# Shaping a nanobody against SecB

SecB is a bacterial chaperone that keeps newly made proteins unfolded for export. The target here comes from Parabacteroides and may represent only one domain of the protein.

Target sequence: MGEVKKAKFSFEKYIIEDATIHVSNKKMDKTINFNFELKGLIDKDQKIFELTLETSIKDKAESFLIEISAVATFKYVEDENGDIPMPFLLHNAPAILFPYIRAYIANLSALSGIQTILLPTINMSGLAKELERNIKYKEKKPE

The site spans two helical stretches (Met86 to His91 and Ala128 to Arg133), a strand (Ile135 to Tyr137), and loops carrying Lys44 and the acidic run from Asp79 to Asp83. The binder is a 113-residue nanobody with three binding loops, CDR1 to CDR3, numbered sequentially rather than by an antibody scheme.

Starting nanobody: QVQLQESGGGLVQPGGSLRLSCAASGTIDDLGLMGWYRQAPGKERELVASIFSNGSADYAESVEGRFTISRDNVKNTLYLQMNSLKPEDTAMYYCRDYWTGSWGQGTQVTVSS

Predicted structure:
């Protein structure tokens, strides 16, 4: 019997909570530095995973600075043991969100009148490990 | 692959305490979320507690306030401190590594007078 497997989780939405771009009169350097931080919050009661991606991008000459804070919401289905599908969350959630942020940055830079900034290829295995170190269960509210 | 070995089970009277240990070996740099499960005879395996490498933990309602999960990331060992044990806590207790999906072979906990 061939059945289509149910998705372990679904991407519900993302929000750019904060976005800033600063541009100066300096000549843009070819060297672009980026920094990102991943954080996660699991709400077991609602079966929701919130992924936060903080991104900071600047060139070596500091002709521009882009800072983005994005939050993505995923719903997940517990596995056969009643557990969170952790490998899917840690590997797939960042991989789903990242292309949207890449596109957002490309459009923000181009529409701001500077050279279009395209994020380079990112090591996804390192992202999953970093996320695991910064993921937490949502604390229950006091009665 | 990660190999998991539980220890610390035994026979204890109601109200007593036990501390379970789970030693992890193998591809240890992949260890992340880990958990304790239990299975009583004739029942399905259930999650007891889980803990991230950063110490964030969650508990089943039936054990909250009585059990404490902890881990030692240097020794790659997961612990379950079980206090105020009840007959309904009688089960085979299993350690799981969520990253690989690996299970230990289990350690028996029996709570009876």
């Amino acid at each position: 019997m061939g059945e289509v497997k149910k998705a372990k989780f679904s991407f519900e939405k993302y929000i750019i909570e904060d976005a800033t771009i600063h541009v100066s009169n300096k000549k843009m350097d070819k060297t672009i530095n980026f920094n990102f931080e991943l954080k996660g919050l699991i709400d077991k009661d609602q079966k929701i995973f919130e992924l936060t991606l903080e991104t900071s991008i600047k060139d070596k000459a500091e002709s521009f600075l882009i800072e983005i804070s994005a939050v993505a919401t995923f719903k997940y289905v517990e596995d056969e043991n009643g557990d969170i599908p952790m490998p899917f969350l840690l590997h797939n959630a960042p991989a789903i969100l990242f292309p949207y942020i890449r596109a957002y940055i490309a459009n923000l830079s181009a529409l701001s009148g500077i050279q279009t900034i395209l994020l380079p290829t990112i090591n996804m295995s390192g992202l999953a490990k970093e996320l695991e170190r910064n993921i937490k269960y949502k604390e229950k509210k006091p009665e | 692959q990660v190999q998991l070995q539980e220890s610390g089970g035994g026979l204890v009277q109601p109200g007593g305490s036990l501390r379970l240990s789970c030693a992890a070996s193998g591809t240890i740099d992949d260890l992340g979320l880990m958990g304790w499960y239990r299975q009583a005879p004739g029942k399905e395996r259930e999650l007891v507690a889980s803990i991230f490498s950063n110490g964030s933990a969650d508990y089943a309602e039936s054990v909250e306030g009585r059990f404490t999960i902890s881990r030692d990331n240097v020794k790659n060992t997961l612990y379950l401190q079980m206090n105020s044990l009840k007959p309904e806590d009688t089960a085979m207790y299993y350690c799981r590594d969520y990253w690989t999906g690996s299970w230990g072979q289990g350690t028996q906990v029996t709570v009876s007078s």

Every structure and binding effect below is a computed estimate, not a measurement. Each candidate is made from, and compared with, the best design so far, called the working design.

## The three loops and the helices

What does Leu33→Ala + Phe52→Ile do in CDR1 and CDR2?

Result: Binding is predicted to be much weaker. In the starting design both residues rest on target Met86, and Phe52 also reaches Ile42, Glu132, Ile135 and Tyr137. The candidate has no reliable pose. Shrinking both may leave too little packing in this setting, but their effects cannot be separated.

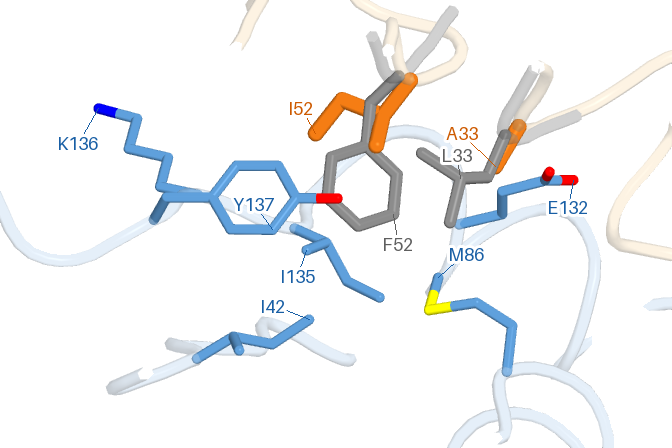
Leu33→Ala and Phe52→Ile near target Met86 and Tyr137, with old side chains gray, new ones orange and target residues blue. Here and below, any dashes link polar atoms that lie close in one sampled model; the text follows the consensus of the predictions, so the two can differ.

How does CDR3 take Tyr98→Arg + Trp99→Leu + Gly101→Asp?

Result: This candidate is predicted to bind more weakly. Tyr98 lies against target Asp83 and Met86, Trp99 covers Leu90 and His91, and Gly101 has no steady partner. The variant's placement is uncertain, so contacts cannot explain the decline.

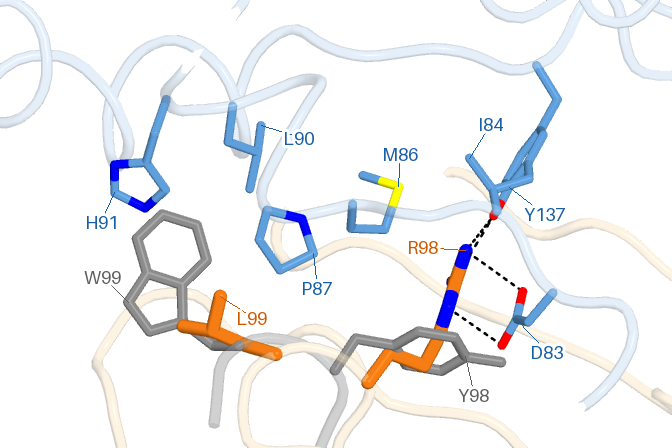
Tyr98→Arg and Trp99→Leu with target Asp83, Met86, Leu90 and His91.

What about Gly32→Asp in CDR1?

Result: Predicted binding falls sharply. Gly32 only grazes target Glu132, and the variant finds no convincing fit. Aspartate may bring two negative charges together, or the loop may need glycine's flexibility.

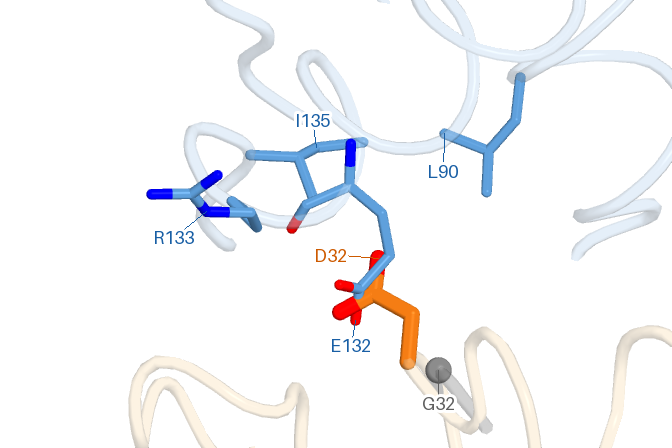
Gly32→Asp overlaid on the working design's pose, near target Glu132 and Arg133.

What happens with Leu33→Ala + Trp99→Leu + Gly101→Asp?

Result: The nanobody is predicted to bind more tightly, and this becomes the working design. Ala33 gives up target Met86 but packs on Glu132, keeping its backbone hydrogen bond there. Leu99 touches target Leu90, Ala128, Lys129 and Glu132, and its backbone bonds to His91. Asp101 makes no lasting contact.

The nanobody's framework also engages, with Tyr37 and Arg45 meeting target Asn81 and Leu47 meeting Asp83, while Ser56 leaves the strand and Arg96 loses its salt bridge to Asp83. Smaller side chains may let the binder settle differently, though no single substitution can take the credit.

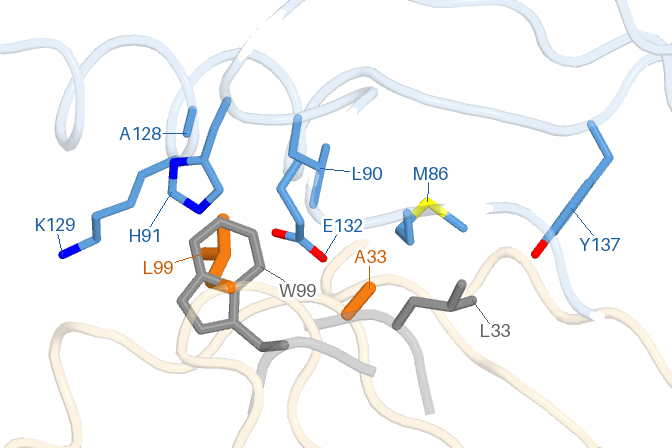
Leu33→Ala and Trp99→Leu among target Met86, Leu90, Ala128 and Glu132.

Where does Tyr98→His + Leu99→Ile in CDR3 lead?

Result: Much weaker binding is predicted. Tyr98 now hydrogen bonds to target Asp83 and packs on Met86, while Leu99 sits between the helices. The variant cannot be placed with confidence. Histidine may be too short to reach Asp83, or isoleucine's branch near the backbone may fit poorly.

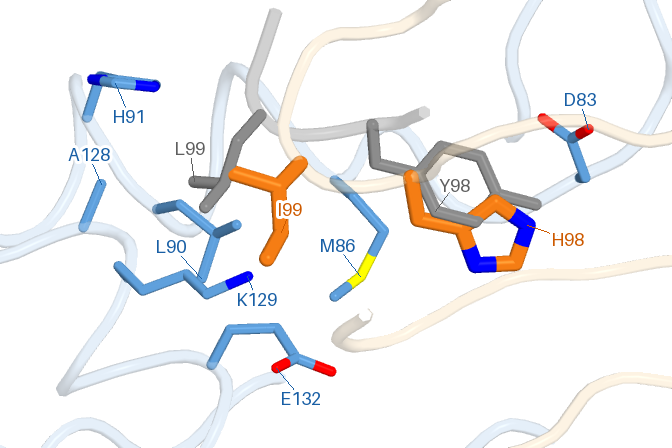
Tyr98→His and Leu99→Ile near target Asp83, Met86 and Leu90.

## CDR2, the strand and their neighbors

What does Phe52→His do in CDR2?

Result: The candidate is predicted to bind far more weakly. Phe52 packs on target Met86, Ile135 and Tyr137, and no dependable pose emerges with histidine. Its polar ring probably suits this largely hydrophobic patch poorly.

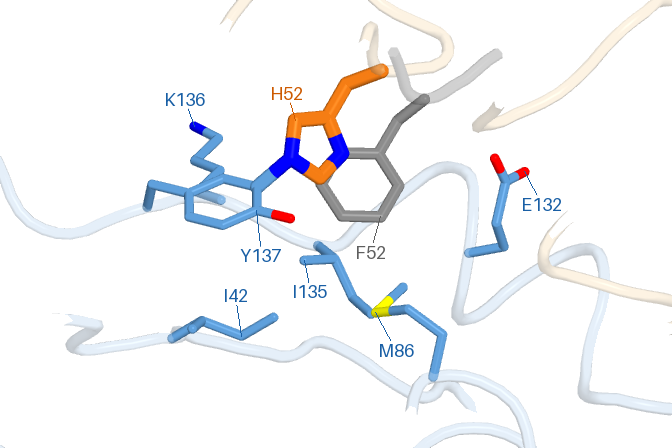
Phe52→His beside target Met86, Ile135 and Tyr137.

How does Ser50→Arg + Asn54→Arg + Leu99→Phe fare?

Result: Predicted binding weakens greatly. In CDR2, Ser50 hydrogen bonds to target Tyr137, and Asn54 to the backbone of Arg133 and Ile135. Long, positive arginines could disrupt these close contacts, and phenylalanine could crowd Leu99's place between the helices. Without a trustworthy pose, the cause stays open.

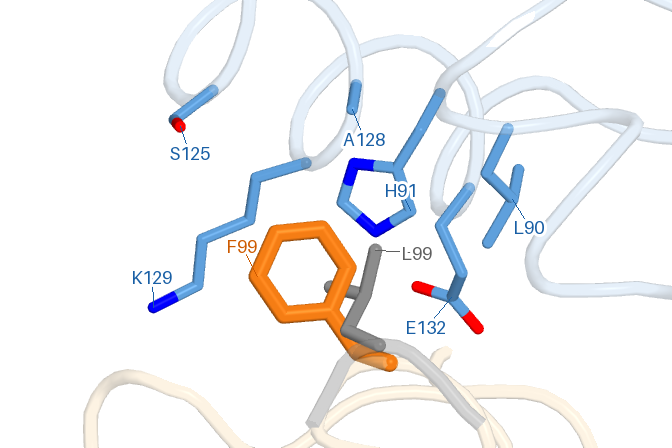
Leu99→Phe among target Leu90, His91, Ala128 and Lys129.

And Asn54→Gln + Tyr98→Leu, in CDR2 and CDR3?

Result: This pair is also predicted to bind much more weakly, and its position is unresolved. Glutamine carries Asn54's amide one carbon farther out, perhaps overshooting the target backbone. Leucine cannot reproduce Tyr98's hydrogen bond to target Asp83. Either could be responsible.

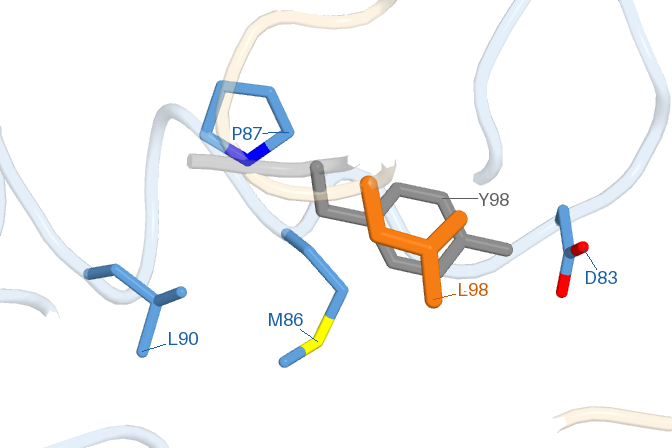
Tyr98→Leu near target Asp83, Met86 and Pro87.

What comes of Ala33→Pro + Ser53→Asn + Asp58→Ile?

Result: A large loss of binding is predicted. Ala33 and Ser53 both hydrogen bond to target Glu132, and Asp58 forms a salt bridge with Lys44. Proline lacks a backbone NH, asparagine is bulkier than serine, and isoleucine has no charge. All are plausible problems, but no clear pose distinguishes them.

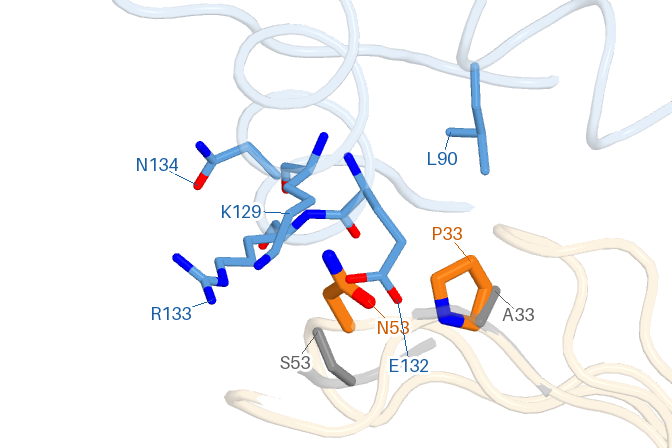
Ala33→Pro and Ser53→Asn overlaid on the working design's pose, near target Glu132 and Arg133.

What is the effect of Asp58→Glu in CDR2?

Result: The nanobody is predicted to bind far more weakly. Asp58 pairs with target Lys44 and packs on Tyr137, whereas the glutamate variant has no settled placement. Since the charge is unchanged, side-chain length seems to matter here.

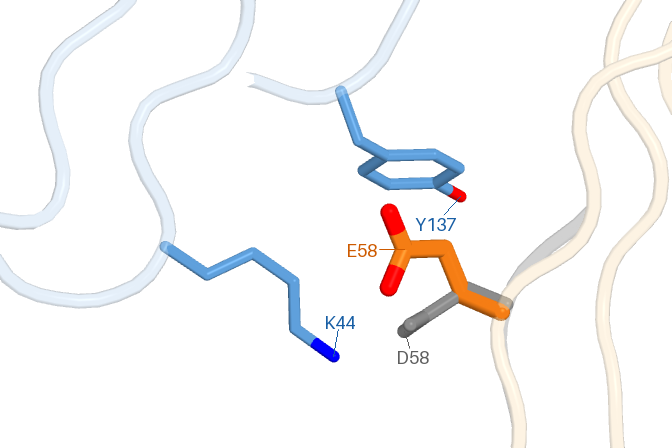
Asp58→Glu overlaid on the working design's pose, beside target Lys44 and Tyr137.

## Polar contacts around Asp83 and Tyr137

What does Ala33→Lys bring to CDR1?

Result: Predicted binding is about the same, so Ala33 stays. Lysine keeps the backbone bond to target Glu132, forms a salt bridge with Asp83, packs on Met86 and hydrogen bonds to Tyr137. Binder Ser56 returns to the strand, but Leu99 loses its contacts with target Ala128 and Lys129 and its bond to His91. The gains and losses appear to cancel.

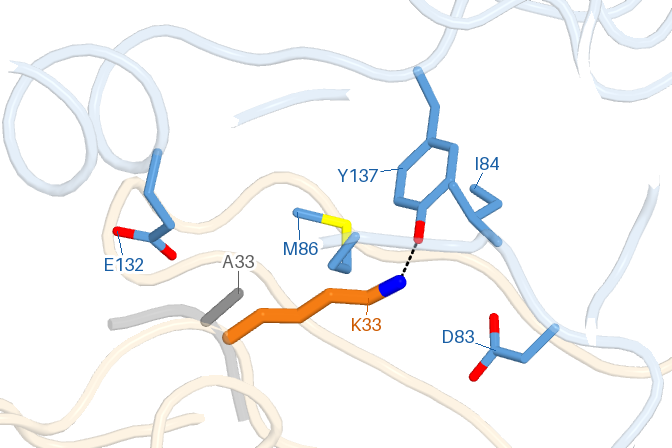
Ala33→Lys with target Asp83, Met86, Glu132 and Tyr137.

How about Asn54→Asp in CDR2?

Result: Binding is predicted to be far weaker, with no credible pose. Asparagine's amide can donate hydrogen bonds to the backbone of target Arg133 and Ile135. Aspartate has nearly the same shape but cannot donate, and may instead repel the backbone oxygens.

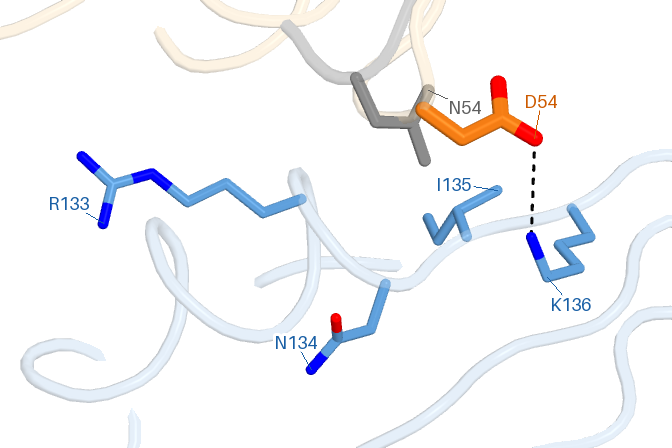
Asn54→Asp beside target Arg133 and Ile135.

What follows from Tyr98→Arg + Thr100→Asp in CDR3?

Result: Tighter binding is predicted, and both substitutions join the working design. Arg98 replaces tyrosine's hydrogen bond to target Asp83 with a salt bridge, keeps Met86 and adds a hydrogen bond to Tyr137. Binder Asn54 and Ser56 gain contacts, while Ala33 and Leu99 lose some.

Position 100 has no steady partner before or after, so arginine is the likelier contributor, though it is not tested alone. Arg98 also appears in an earlier candidate predicted to bind more weakly, which had Leu33 and Thr100, so context seems important.

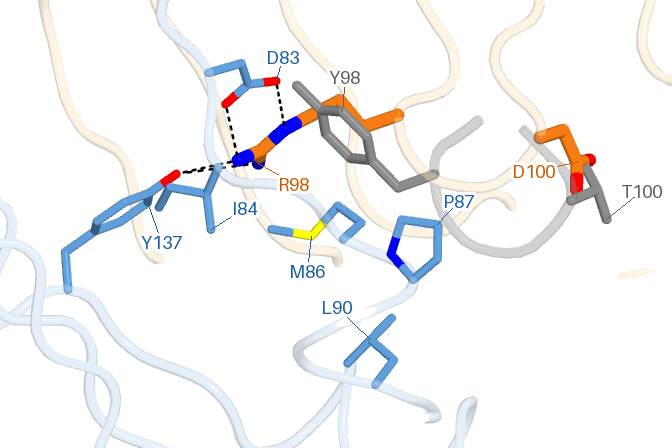
Tyr98→Arg and Thr100→Asp with target Asp83, Met86 and Tyr137.

How does CDR2 respond to Ser50→Leu + Asp58→Met?

Result: Predicted binding drops steeply. Ser50 hydrogen bonds to target Tyr137, and Asp58 now pairs with both Lys44 and Lys140. The variant's pose is unreliable, but hydrophobic replacements can make none of these bonds, which probably accounts for the drop.

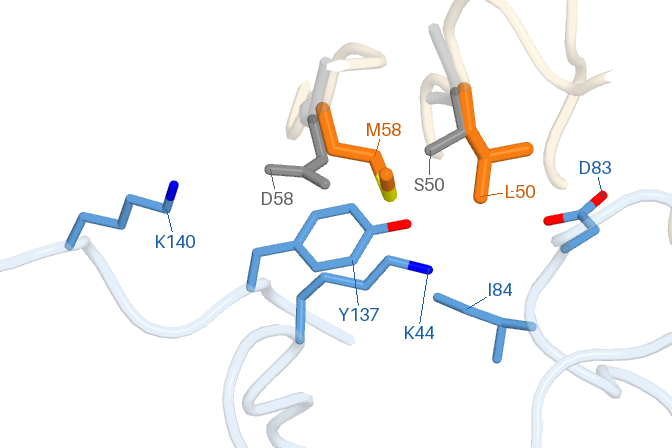
Ser50→Leu and Asp58→Met near target Lys44, Tyr137 and Lys140.

## Binder position 52 and the strand

What does Phe52→Ile do on its own?

Result: It is predicted to bind more tightly and is carried into the working design. Phenylalanine spreads across target Ile42, Met86, Glu132, Ile135 and Tyr137, whereas isoleucine concentrates on Ile135, Lys136 and Tyr137. Binder Ser53 shifts to bond with the backbone of Glu132 and pack on Arg133, Asp30 gains a backbone bond to Lys129, and Ser50 lets go of Tyr137.

The compact side chain may seat CDR2 better against the strand. Ala33 and Ile52 together are predicted to bind far more weakly in the starting design, so the altered CDR3 appears to change what this pair can do.

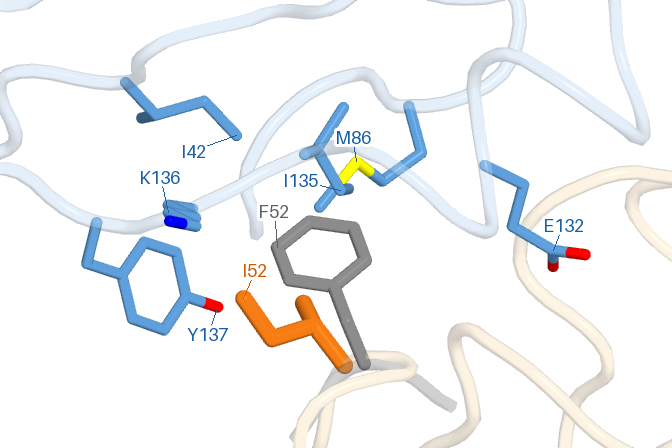
Phe52→Ile against target Ile135, Lys136 and Tyr137.

What happens with Ile52→Leu + Asp101→Ala?

Result: The candidate is predicted to bind much more weakly. Leu52 keeps target Ile135 and Tyr137 but loses Lys136, and Ala101 drops aspartate's glancing contact with Pro87. Binder Ser53 rearranges and leaves Arg133, Asn54 gains a bond to the strand, and Arg96 loses a salt bridge with Asp83. Branching at position 52 may matter, but these modest shifts do not fully explain so large a change, and either substitution could contribute.

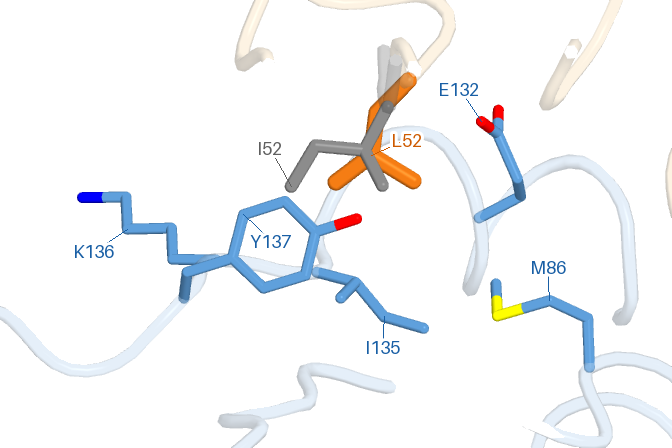
Ile52→Leu near target Ile135, Lys136 and Tyr137.

And what of Ile52→Asp?

Result: Far weaker binding is predicted, and no firm pose is found. Aspartate would put a charge where isoleucine packs on target Ile135 and Tyr137, near acidic Glu132. As with histidine, polarity seems unwelcome here.

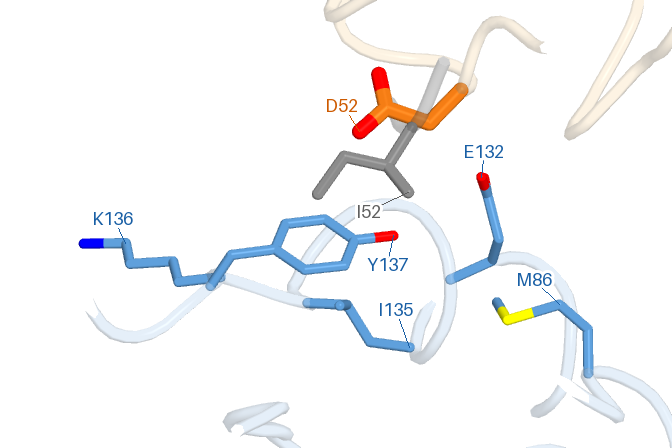
Ile52→Asp among target Glu132, Ile135 and Tyr137.

## The whole interface

The best design carries Leu33→Ala + Phe52→Ile + Tyr98→Arg + Trp99→Leu + Thr100→Asp + Gly101→Asp. It is predicted to bind far more tightly than the starting nanobody, with a confidently modelled interface.

Final nanobody: QVQLQESGGGLVQPGGSLRLSCAASGTIDDLGAMGWYRQAPGKERELVASIISNGSADYAESVEGRFTISRDNVKNTLYLQMNSLKPEDTAMYYCRDRLDDSWGQGTQVTVSS

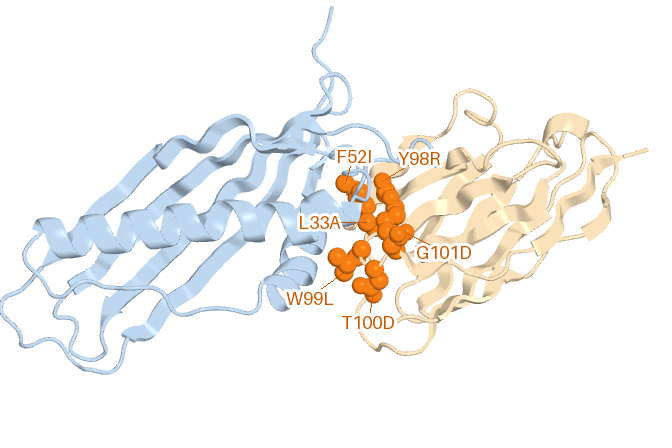
The final complex, with the target pale blue, the binder pale orange and side chains that differ from the start shown as orange spheres.

At the target's acidic loop, the predictions favor positive charge: binder Arg96 pairs with Asp79 and Asp83, and Arg98 pairs with Asp83 while covering Met86. Framework residues Tyr37, Arg45, Leu47 and Trp103 gather around target Asn81.

Hydrophobic side chains of moderate size suit two spots: Leu99 between the target helices and Ile52 along the strand. Around them, the predictions favor short residues, with Ala33 and Ser53 bonding to target Glu132 and Asp58 pairing with Lys44. Lysine is tolerated at position 33 without a predicted gain. Gly32 and Asn54 are best kept, although Asn54 has no steady contact in the final model.

The predictions argue against polar side chains at binder position 52, acids at 32 or 54, and lengthening Asp58 or removing its charge. They also favor judging substitutions in combination, since the same residues can give opposite outcomes when the other loops change.